Reshaping a nanobody against the toxin RelE

The target is the bacterial addiction module toxin RelE, possibly a single domain of it: MRLRIKKSAKKELLSIDADDAFFAVIRVILALAEEPRPRGYDKVEGREGHFRVWAGRDYRVIYSIDTENREVIIEGVRKKDKKTYK

The binder is a nanobody that starts as: QVQLQESGGGLVQAGGSLRLSCTTSGFTFSLYVLSWFRQAPGEEREFVGEIDGFVGSTRYADSVKGRFTISRDNAKNTFYLQMNSLKTEDTAVYYCARRPVGTRRSTRPSNYDPWGQGTQVTVSS

Structure prediction before any mutation:
């Protein structure tokens, strides 16, 4: 499938300062183009057609699948910790 | 279309060595972590070890550390399990499997897809 990244998600991706985390997130994003529903994916509750996967130790990738256009759309790249967990 | 296939299993005497191969196709090898598991009769699948398809770093279960080595050939989309100093308790069906890099609990079998069909390793005393 083709990849598209929303402007806000791109900013979040580029804000990752640890190189190993950055590359882990990049590899997860690229893998979603090959398999958009990998082992360990979750549906985002209350948001139809939205999914999330772990990326590295501390990050999640939020994405949607546009089946009509054969695209995976990266909606967000979020660090999970106690202060940012809502 | 995504496939993993093990080869190189067989019968070997205790103290001997054996090399398994896992040939992969239908996915970008360097985006994933590639792993070996084993299953003895009546047991659950047990993690043996893994290699990161991009950086090449390895990790092993304590029961095989120092005896088993995982390596890769990215050009052939193949990774290997070199088993030395084999023991009768190493007797099992050996499986290769793939997981995403981001999988939180990497040693649980539920994190892996797809799996190979398995190759029998029998270590005789």
């Amino acid at each position: 499938m083709r990849l598209r990244i929303k402007k806000s998600a791109k900013k979040e991706l580029l804000s990752i300062d640890a190189d190993d985390a950055f590359f882990a997130v990049i590899r997860v994003i690229l893998a979603l183009a090959e398999e958009p529903r990998p082992r360990g994916y979750d549906k985002v509750e209350g948001r139809e057609g939205h999914f999330r996967v772990w990326a590295g130790r501390d990050y999640r990738v939020i994405y949607s699948i546009d089946t009509e256009n054969r695209e995976v759309i990266i909606e967000g790249v979020r660090k999970k910790d106690k202060k940012t967990y809502k | 279309q995504v496939q993993l296939q093990e080869s190189g299993g067989g019968l070997v005497q205790a103290g001997g060595s054996l090399r398994l191969s896992c040939t992969t196709s239908g996915f970008t090898f360097s985006l994933y972590v590639l792993s070996w598991f084993r299953q003895a009769p009546g047991e659950e699948r047990e993690f043996v070890g893994e290699i990161d398809g991009f950086v090449g770093s390895t990790r092993y279960a304590d029961s095989v550390k120092g005896r088993f080595t995982i390596s890769r050939d990215n050009a052939k989309n193949t990774f290997y399990l070199q088993m030395n100093s084999l023991k009768t308790e190493d007797t099992a069906v050996y499986y290769c499997a793939r997981r995403p890099v981001g999988t939180r609990r990497s040693t649980r079998p539920s994190n892996y897809d797809p799996w190979g069909q398995g190759t029998q390793v029998t270590v005789s005393s």

The site on RelE includes a helical face formed by Phe23, Ala24, Arg27, Val28, Leu30, Ala31 and Glu34. It extends to the strand residues Trp54 and Ala55 and the loop residues Glu35, Arg39, Gly56 and Arg57. The nanobody's CDR1 and CDR2 loops meet the helix, while CDR3 reaches from there to Trp54 and Arg39.

All structures and binding effects here are computed predictions, not measurements. Numbering runs sequentially along each chain and follows no antibody scheme. Every change is made in the binder, and each variant is compared with the parent sequence, the best design up to that point.

The first variant combines p.Leu31Val and p.Arg104Gly. Leu31 in CDR1 rests against the target's Arg27, Leu30 and Ala31, and Arg104 in CDR3 lies on its Trp54. Predicted binding is sharply reduced, and the model cannot place the binder reliably. The shorter valine may cover the helix poorly, but this variant cannot separate the two changes.

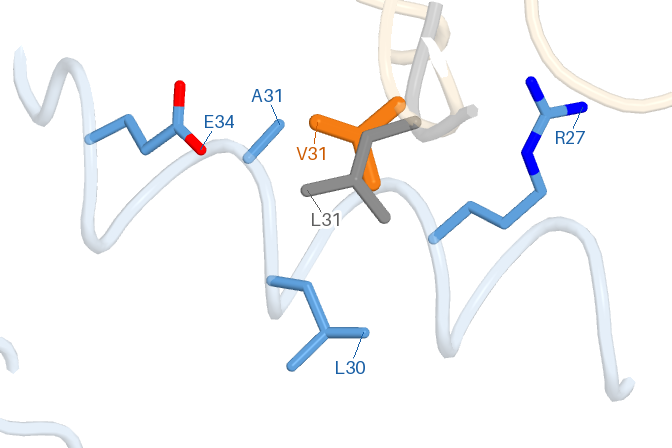
The p.Leu31Val change, with the old side chain in gray, the new one in orange and target Arg27, Leu30, Ala31 and Glu34 in blue. Here and below, any dashes link polar atoms that lie close in one sampled model; the discussion ignores those that don't recur across predictions.

Next comes p.Ser110Thr, at a CDR3 serine that only grazes the target's Arg39. Predicted binding is essentially unchanged, and the parent sequence stays. Threonine makes the same marginal contact, so its extra methyl group probably has little to rest against.

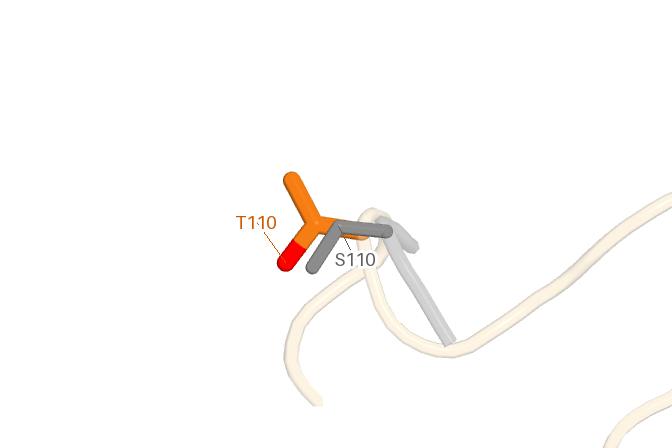
The p.Ser110Thr change, with no target residue near enough to draw.

With p.Leu31Thr and p.Arg104Leu, the leucine on RelE's helix and the arginine on its Trp54 are again replaced. The result is a large predicted loss, and neither change is kept. No dependable binding arrangement emerges. Threonine, like valine, is short and branches close to the backbone, which may make it a poor substitute for leucine.

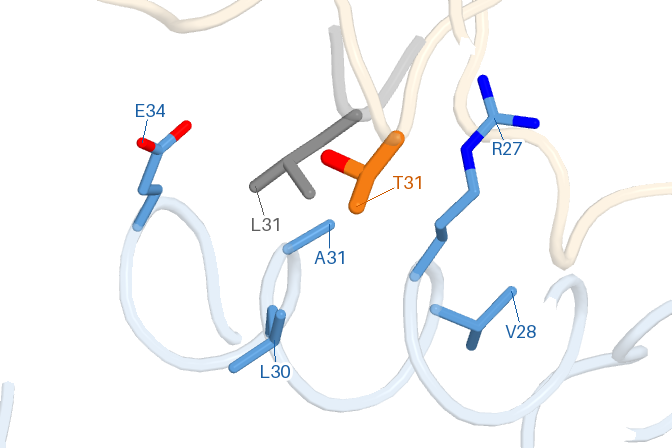
The p.Leu31Thr change, overlaid on the parent's pose beside target Arg27, Val28, Leu30, Ala31 and Glu34.

In CDR3, p.Ser110Glu puts a negative charge where serine skims RelE's Arg39. The modelled interaction is about as strong as before, and serine is retained. No salt bridge forms, which suggests that this position is too peripheral for its charge to matter.

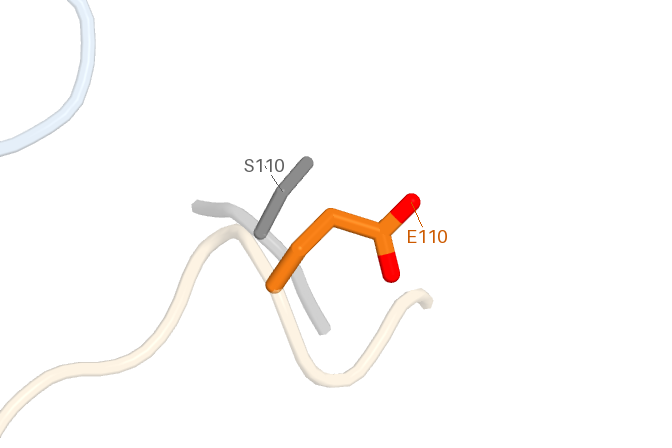
The p.Ser110Glu change, with no target residue within drawing range.

The pair p.Pro100Ser and p.Arg105Gly alters CDR3, where Pro100 brushes the target's Arg39 and Arg105 has no lasting contact. The modelled interaction gets much stronger, and this variant becomes the parent sequence. Neither new residue holds on to RelE, but the binder's Val101 gains a hydrogen bond between its backbone and that of target Gly56. Removing a proline and adding a glycine both loosen a chain, so either or both may let the loop settle against the target.

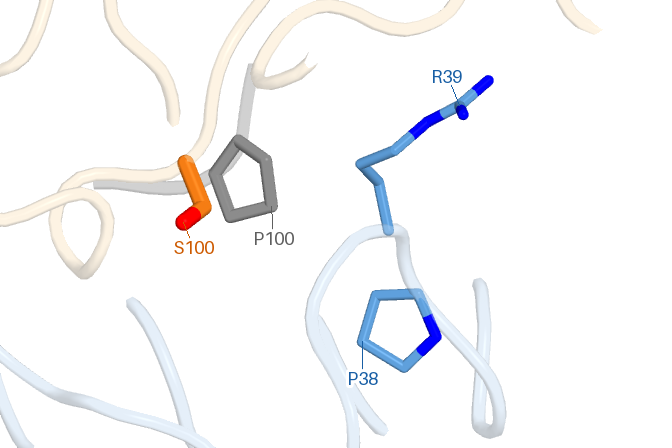
The p.Pro100Ser change near target Pro38 and Arg39.

In CDR2, p.Val55Gly removes a side chain that has no consistent contact with RelE. This variant is less likely to bind, by the model, and valine stays. Glycine makes no contact either, but the binder's Ser30 and Tyr32 lose their backbone hydrogen bonds to target Arg27, and its Val101 trades target Ala24 for Ala31 and Pro38. Val55 may help indirectly by maintaining the shape of its loop.

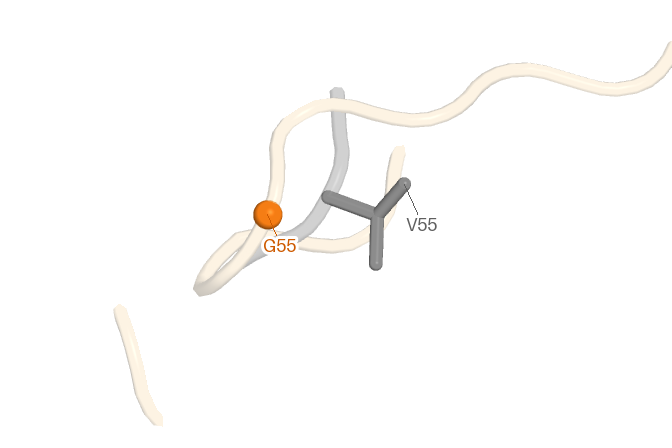
The p.Val55Gly change, with no target residue close enough to show.

The changes p.Asp52Tyr and p.Phe54Asn affect two CDR2 partners of the target's Arg27: Asp52 forms a salt bridge with it and Phe54 lies against it. Predicted binding falls steeply, so the pair is dropped. The model finds no convincing placement. A negative charge and an aromatic face are natural companions for arginine, and losing either could explain the result.

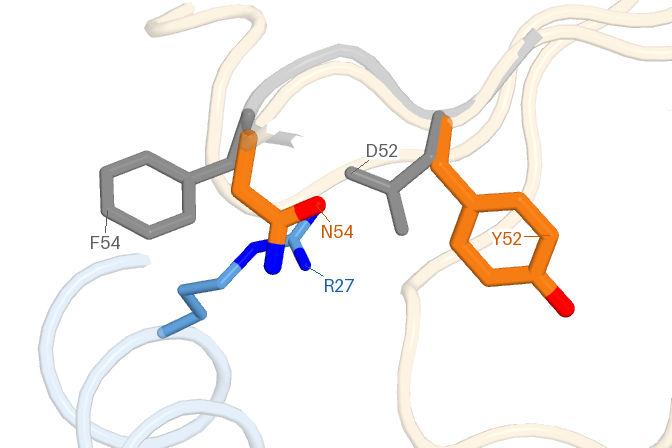
The p.Asp52Tyr and p.Phe54Asn changes, overlaid on the parent's pose beside target Arg27.

Another variant joins p.Val101Tyr with p.Gly102Arg. Val101 sits against RelE's Ala24 and Arg27 and bonds to the Gly56 backbone, while Gly102 lightly touches target Val28, Trp54, Ala55 and Gly56. The changes are predicted to destabilize the complex severely and are discarded. There is no trustworthy structure to inspect, but two much larger side chains may simply not fit where the loop runs so close to the target.

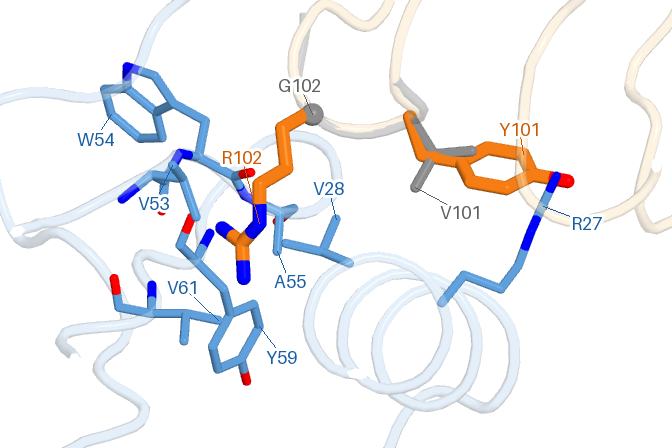
The p.Val101Tyr and p.Gly102Arg changes, overlaid on the parent's pose among target Arg27, Val28, Val53, Trp54, Ala55, Tyr59 and Val61.

Then p.Gly102Asp replaces the same glycine, while p.Asp113Gly removes a CDR3 aspartate that lies against target Arg39 and forms a salt bridge with it. The predicted loss is large, and the parent sequence stands. Asp102 leans on RelE's Trp54, but the salt bridge is gone, as are the CDR1 backbone bonds to target Arg27. Both the missing charge pair and the added bulk at 102 are plausible causes.

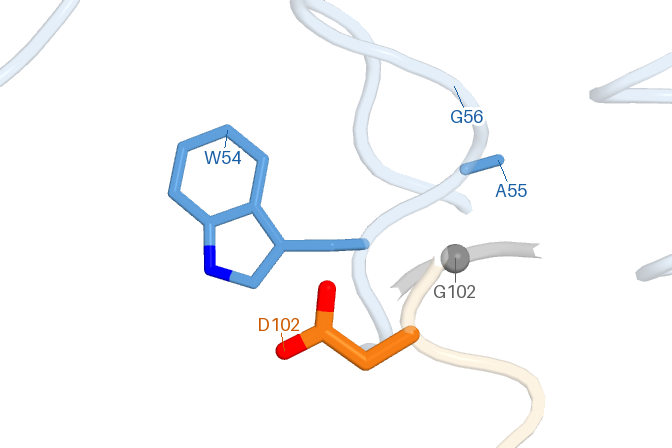
The p.Gly102Asp change beside target Trp54, Ala55 and Gly56.

The single change p.Thr103Gly trims a CDR3 residue with no stable partner on RelE. Predicted binding is improved, and the variant is the new parent sequence. Gly103 makes a backbone-to-backbone hydrogen bond with target Gly56, while the binder's Arg104 leaves target Trp54. Glycine probably lets the main chain turn or approach in a way that threonine hinders.

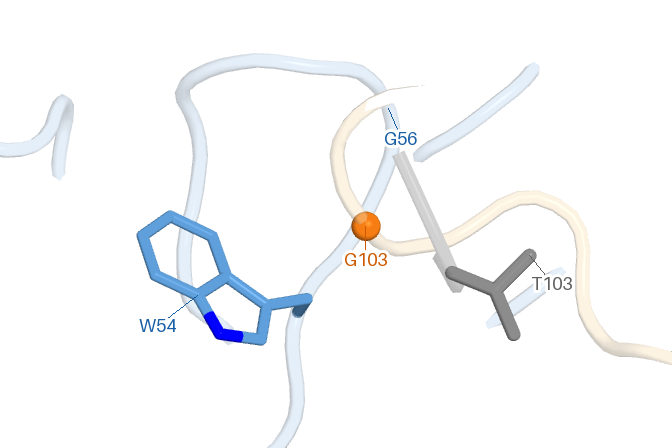
The p.Thr103Gly change beside target Trp54 and Gly56.

Next are p.Leu31Arg and p.Arg104Glu. Leu31 still covers its patch of the target helix, and Arg104 now rests on RelE's Arg57, forms a salt bridge with Asp58 and lies near the like-charged Lys80. The modelled interaction gets far weaker, and both changes are left behind. The binder has no reliable position. Arginine at 31 could be repelled by target Arg27, and glutamate at 104 by target Asp58.

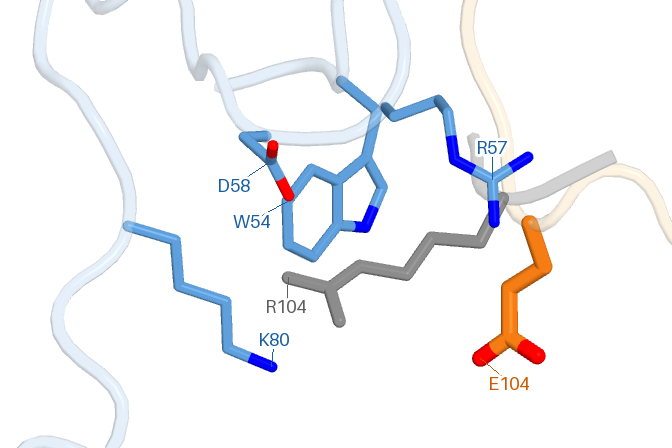
The p.Arg104Glu change, overlaid on the parent's pose near target Trp54, Arg57, Asp58 and Lys80.

In CDR1, p.Tyr32Val replaces a tyrosine that lies on target Ala31 and makes a backbone hydrogen bond to Arg27. By the model, this variant is far less likely to bind, so tyrosine remains. Valine keeps neither contact, and the binder shifts: its Val101 leaves target Ala24 and Arg27, and its Phe54 meets target Ile26 and Leu30. The aromatic ring seems to help hold the nanobody in register on the helix.

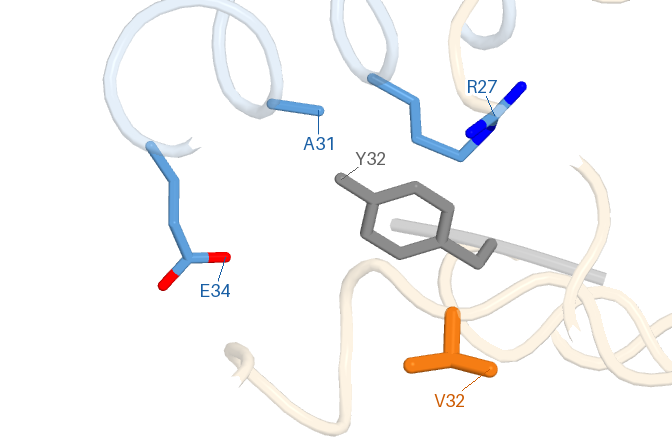
The p.Tyr32Val change beside target Arg27, Ala31 and Glu34.

The combination of p.Leu34Tyr and p.Arg104Gly replaces a CDR1 leucine with no persistent target contact and the arginine beside RelE's Arg57, Asp58 and Lys80. It brings a predicted gain, and both changes enter the parent sequence. Tyr34 does not engage RelE, while the Gly104 backbone hydrogen-bonds to that of target Gly56. Added flexibility or relief from repulsion by Lys80 may outweigh the lost salt bridge, though Tyr34 could contribute indirectly. The result also casts suspicion on p.Leu31Val in the first variant, although CDR3 has changed since then.

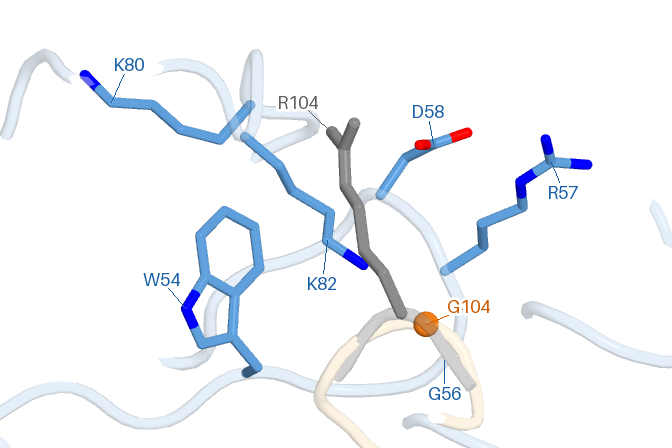
The p.Arg104Gly change among target Trp54, Gly56, Arg57, Asp58, Lys80 and Lys82.

With p.Phe27Tyr, a hydroxyl is added to a CDR1 ring that just reaches the target's Glu34. Predicted binding is greatly reduced, and phenylalanine is kept. Tyrosine makes the same faint contact, so the contacts do not explain this result.

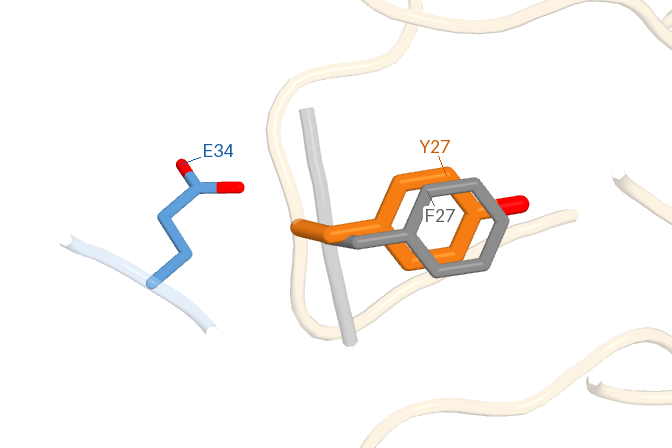
The p.Phe27Tyr change beside target Glu34.

The next variant carries p.Gly104Pro and p.Asn111Phe. Gly104 has its backbone bond to RelE's Gly56, and Asn111 grazes target Arg39. The model sees little difference in binding, and the parent sequence is unchanged. Phe111 stays at the fringe, and proline, which has no backbone NH, loses the hydrogen bond. That particular bond therefore appears dispensable, unless the phenylalanine compensates.

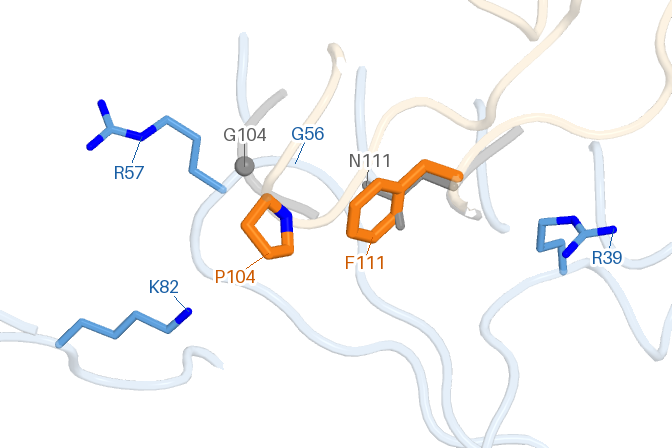
The p.Gly104Pro and p.Asn111Phe changes with target Arg39, Gly56, Arg57 and Lys82.

The pair p.Thr28Arg and p.Gly102Ile spans two loops. Thr28 hydrogen-bonds to target Glu34 through both backbone and side chain, and Gly102 skims target Trp54, Ala55 and Gly56. A large predicted loss follows, and neither change is adopted. Arg28 rests on Glu34 but keeps only the backbone bond. Ile102 reaches RelE's Val28, Leu32, Pro38 and Val53, yet the binder moves, pulling Leu31 and Tyr32 off target Ala31 and Phe54 off target Arg27. The new hydrophobic contacts may come at the expense of the established ones.

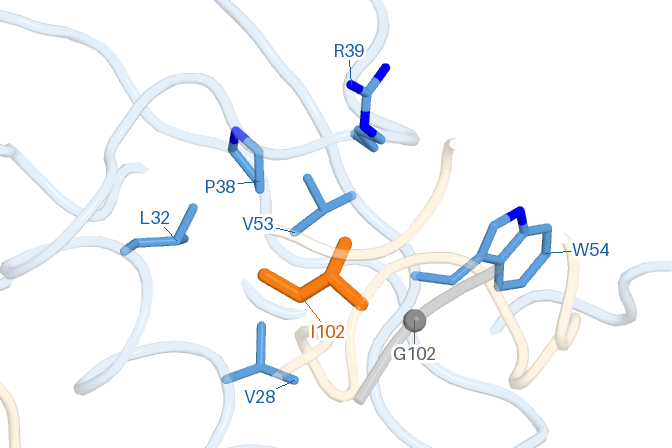
The p.Gly102Ile change, with the parent overlaid on the new pose, among target Val28, Leu32, Pro38, Arg39, Val53 and Trp54.

Then p.Asp52Tyr, at the salt bridge to target Arg27, is paired with p.Tyr112Ile, at a CDR3 residue on the edge of target Arg39. The modelled interaction is much weaker, and the variant is set aside. Tyr52 finds no steady partner, and CDR1 loses its backbone bonds to Arg27, although the binder's Ile112 and Ser100 gain hydrogen bonds to Arg39. Both variants carrying Tyr52 fare badly, which points to the salt bridge without isolating it.

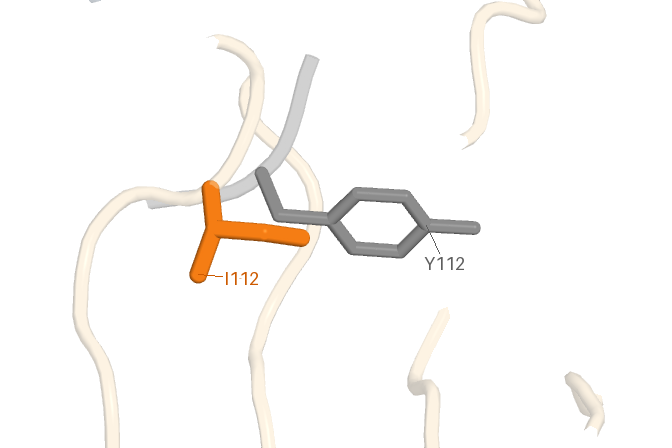
The p.Tyr112Ile change, with no target residue near enough to draw.

Within CDR1, p.Phe27Tyr is combined with p.Leu31Ile. Phe27 brushes RelE's Glu34, and Leu31 covers target Arg27, Leu30 and Ala31. Together they are predicted to destabilize the complex greatly, and the parent sequence stays. Tyr27 loses touch with RelE, while Ile31 keeps leucine's partners and adds a backbone bond to Arg27. However, the binder's Thr28, Ser30 and Tyr32 lose their backbone bonds to the helix. Since p.Phe27Tyr alone gives a large predicted loss, isoleucine need not be at fault.

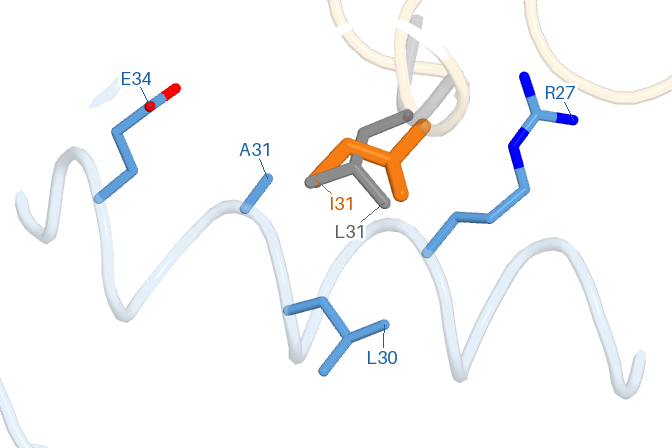
The p.Leu31Ile change beside target Arg27, Leu30, Ala31 and Glu34.

The changes p.Gly104Trp and p.Tyr112Asp replace the glycine bonded to target Gly56 and the tyrosine that skims target Arg39. Predicted binding is far poorer, and neither is carried forward. Trp104 makes no lasting contact, and Asp112 rests on Arg39 without a salt bridge. The binder shifts, and its Ser30, Leu31 and Tyr32 lose contacts with target Arg27. Tryptophan's bulk may reshape CDR3, though losing the ring at 112 could do so too.

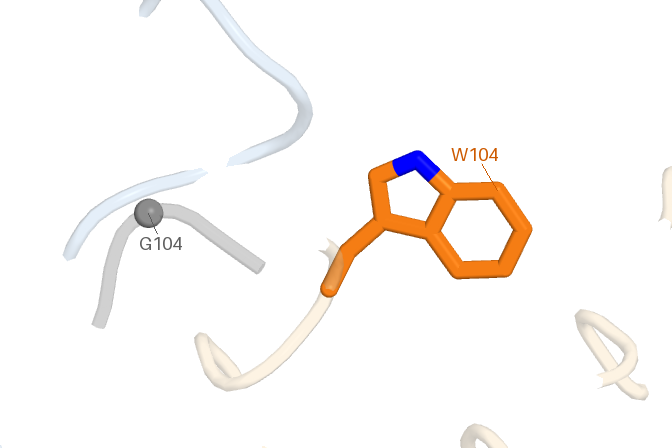
The p.Gly104Trp change, with the parent overlaid on the new pose and no target residue close enough to show.

The best design carries p.Leu34Tyr, p.Pro100Ser, p.Thr103Gly, p.Arg104Gly and p.Arg105Gly. By the model, it is far more likely to bind than the starting nanobody, and its interface is predicted with confidence. Its sequence is: QVQLQESGGGLVQAGGSLRLSCTTSGFTFSLYVYSWFRQAPGEEREFVGEIDGFVGSTRYADSVKGRFTISRDNAKNTFYLQMNSLKTEDTAVYYCARRSVGGGGSTRPSNYDPWGQGTQVTVSS

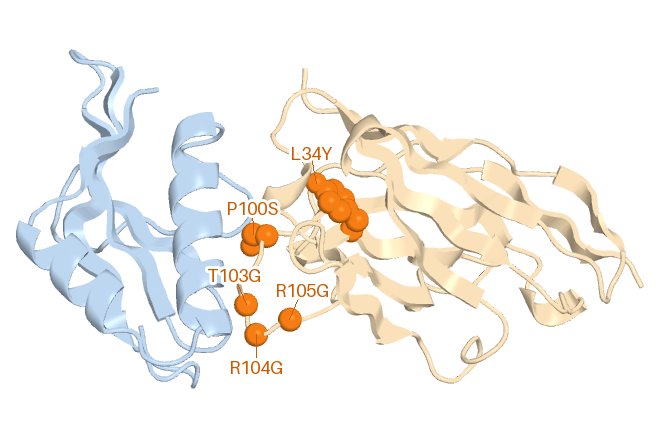
The whole final complex, with RelE in pale blue, the nanobody in pale orange and the side chains that differ from the start as orange spheres.

The predictions favor a binder that surrounds RelE's Arg27, with a negative charge at 52, an aromatic ring at 54, leucine at 31, a compact hydrophobic residue at 101 and backbone hydrogen bonds from 30 and 32. Further along the helix, they favor Tyr32 over target Ala31 and a small hydrogen-bonding residue, Thr28, at target Glu34. In the final model, the binder's Tyr32 and Arg98 also engage target Glu35, and its Asp113 rests on target Arg39. Many of these positions are changed only in pairs or not at all, so their individual roles are inferred.

In CDR3, the predictions favor small, flexible residues at 100 and from 102 to 105, which appear to let the backbone pair with the target's Gly56. They argue against bulk at 101 and 102, short or charged residues at 31, valine at 32 and removal of the aspartate at 52 or 113. The binder's Phe27 and Val55 are worth keeping despite making little or no contact, while position 110 seems indifferent. New contacts tend to bring no predicted gain when they cost the binder its hold on Arg27.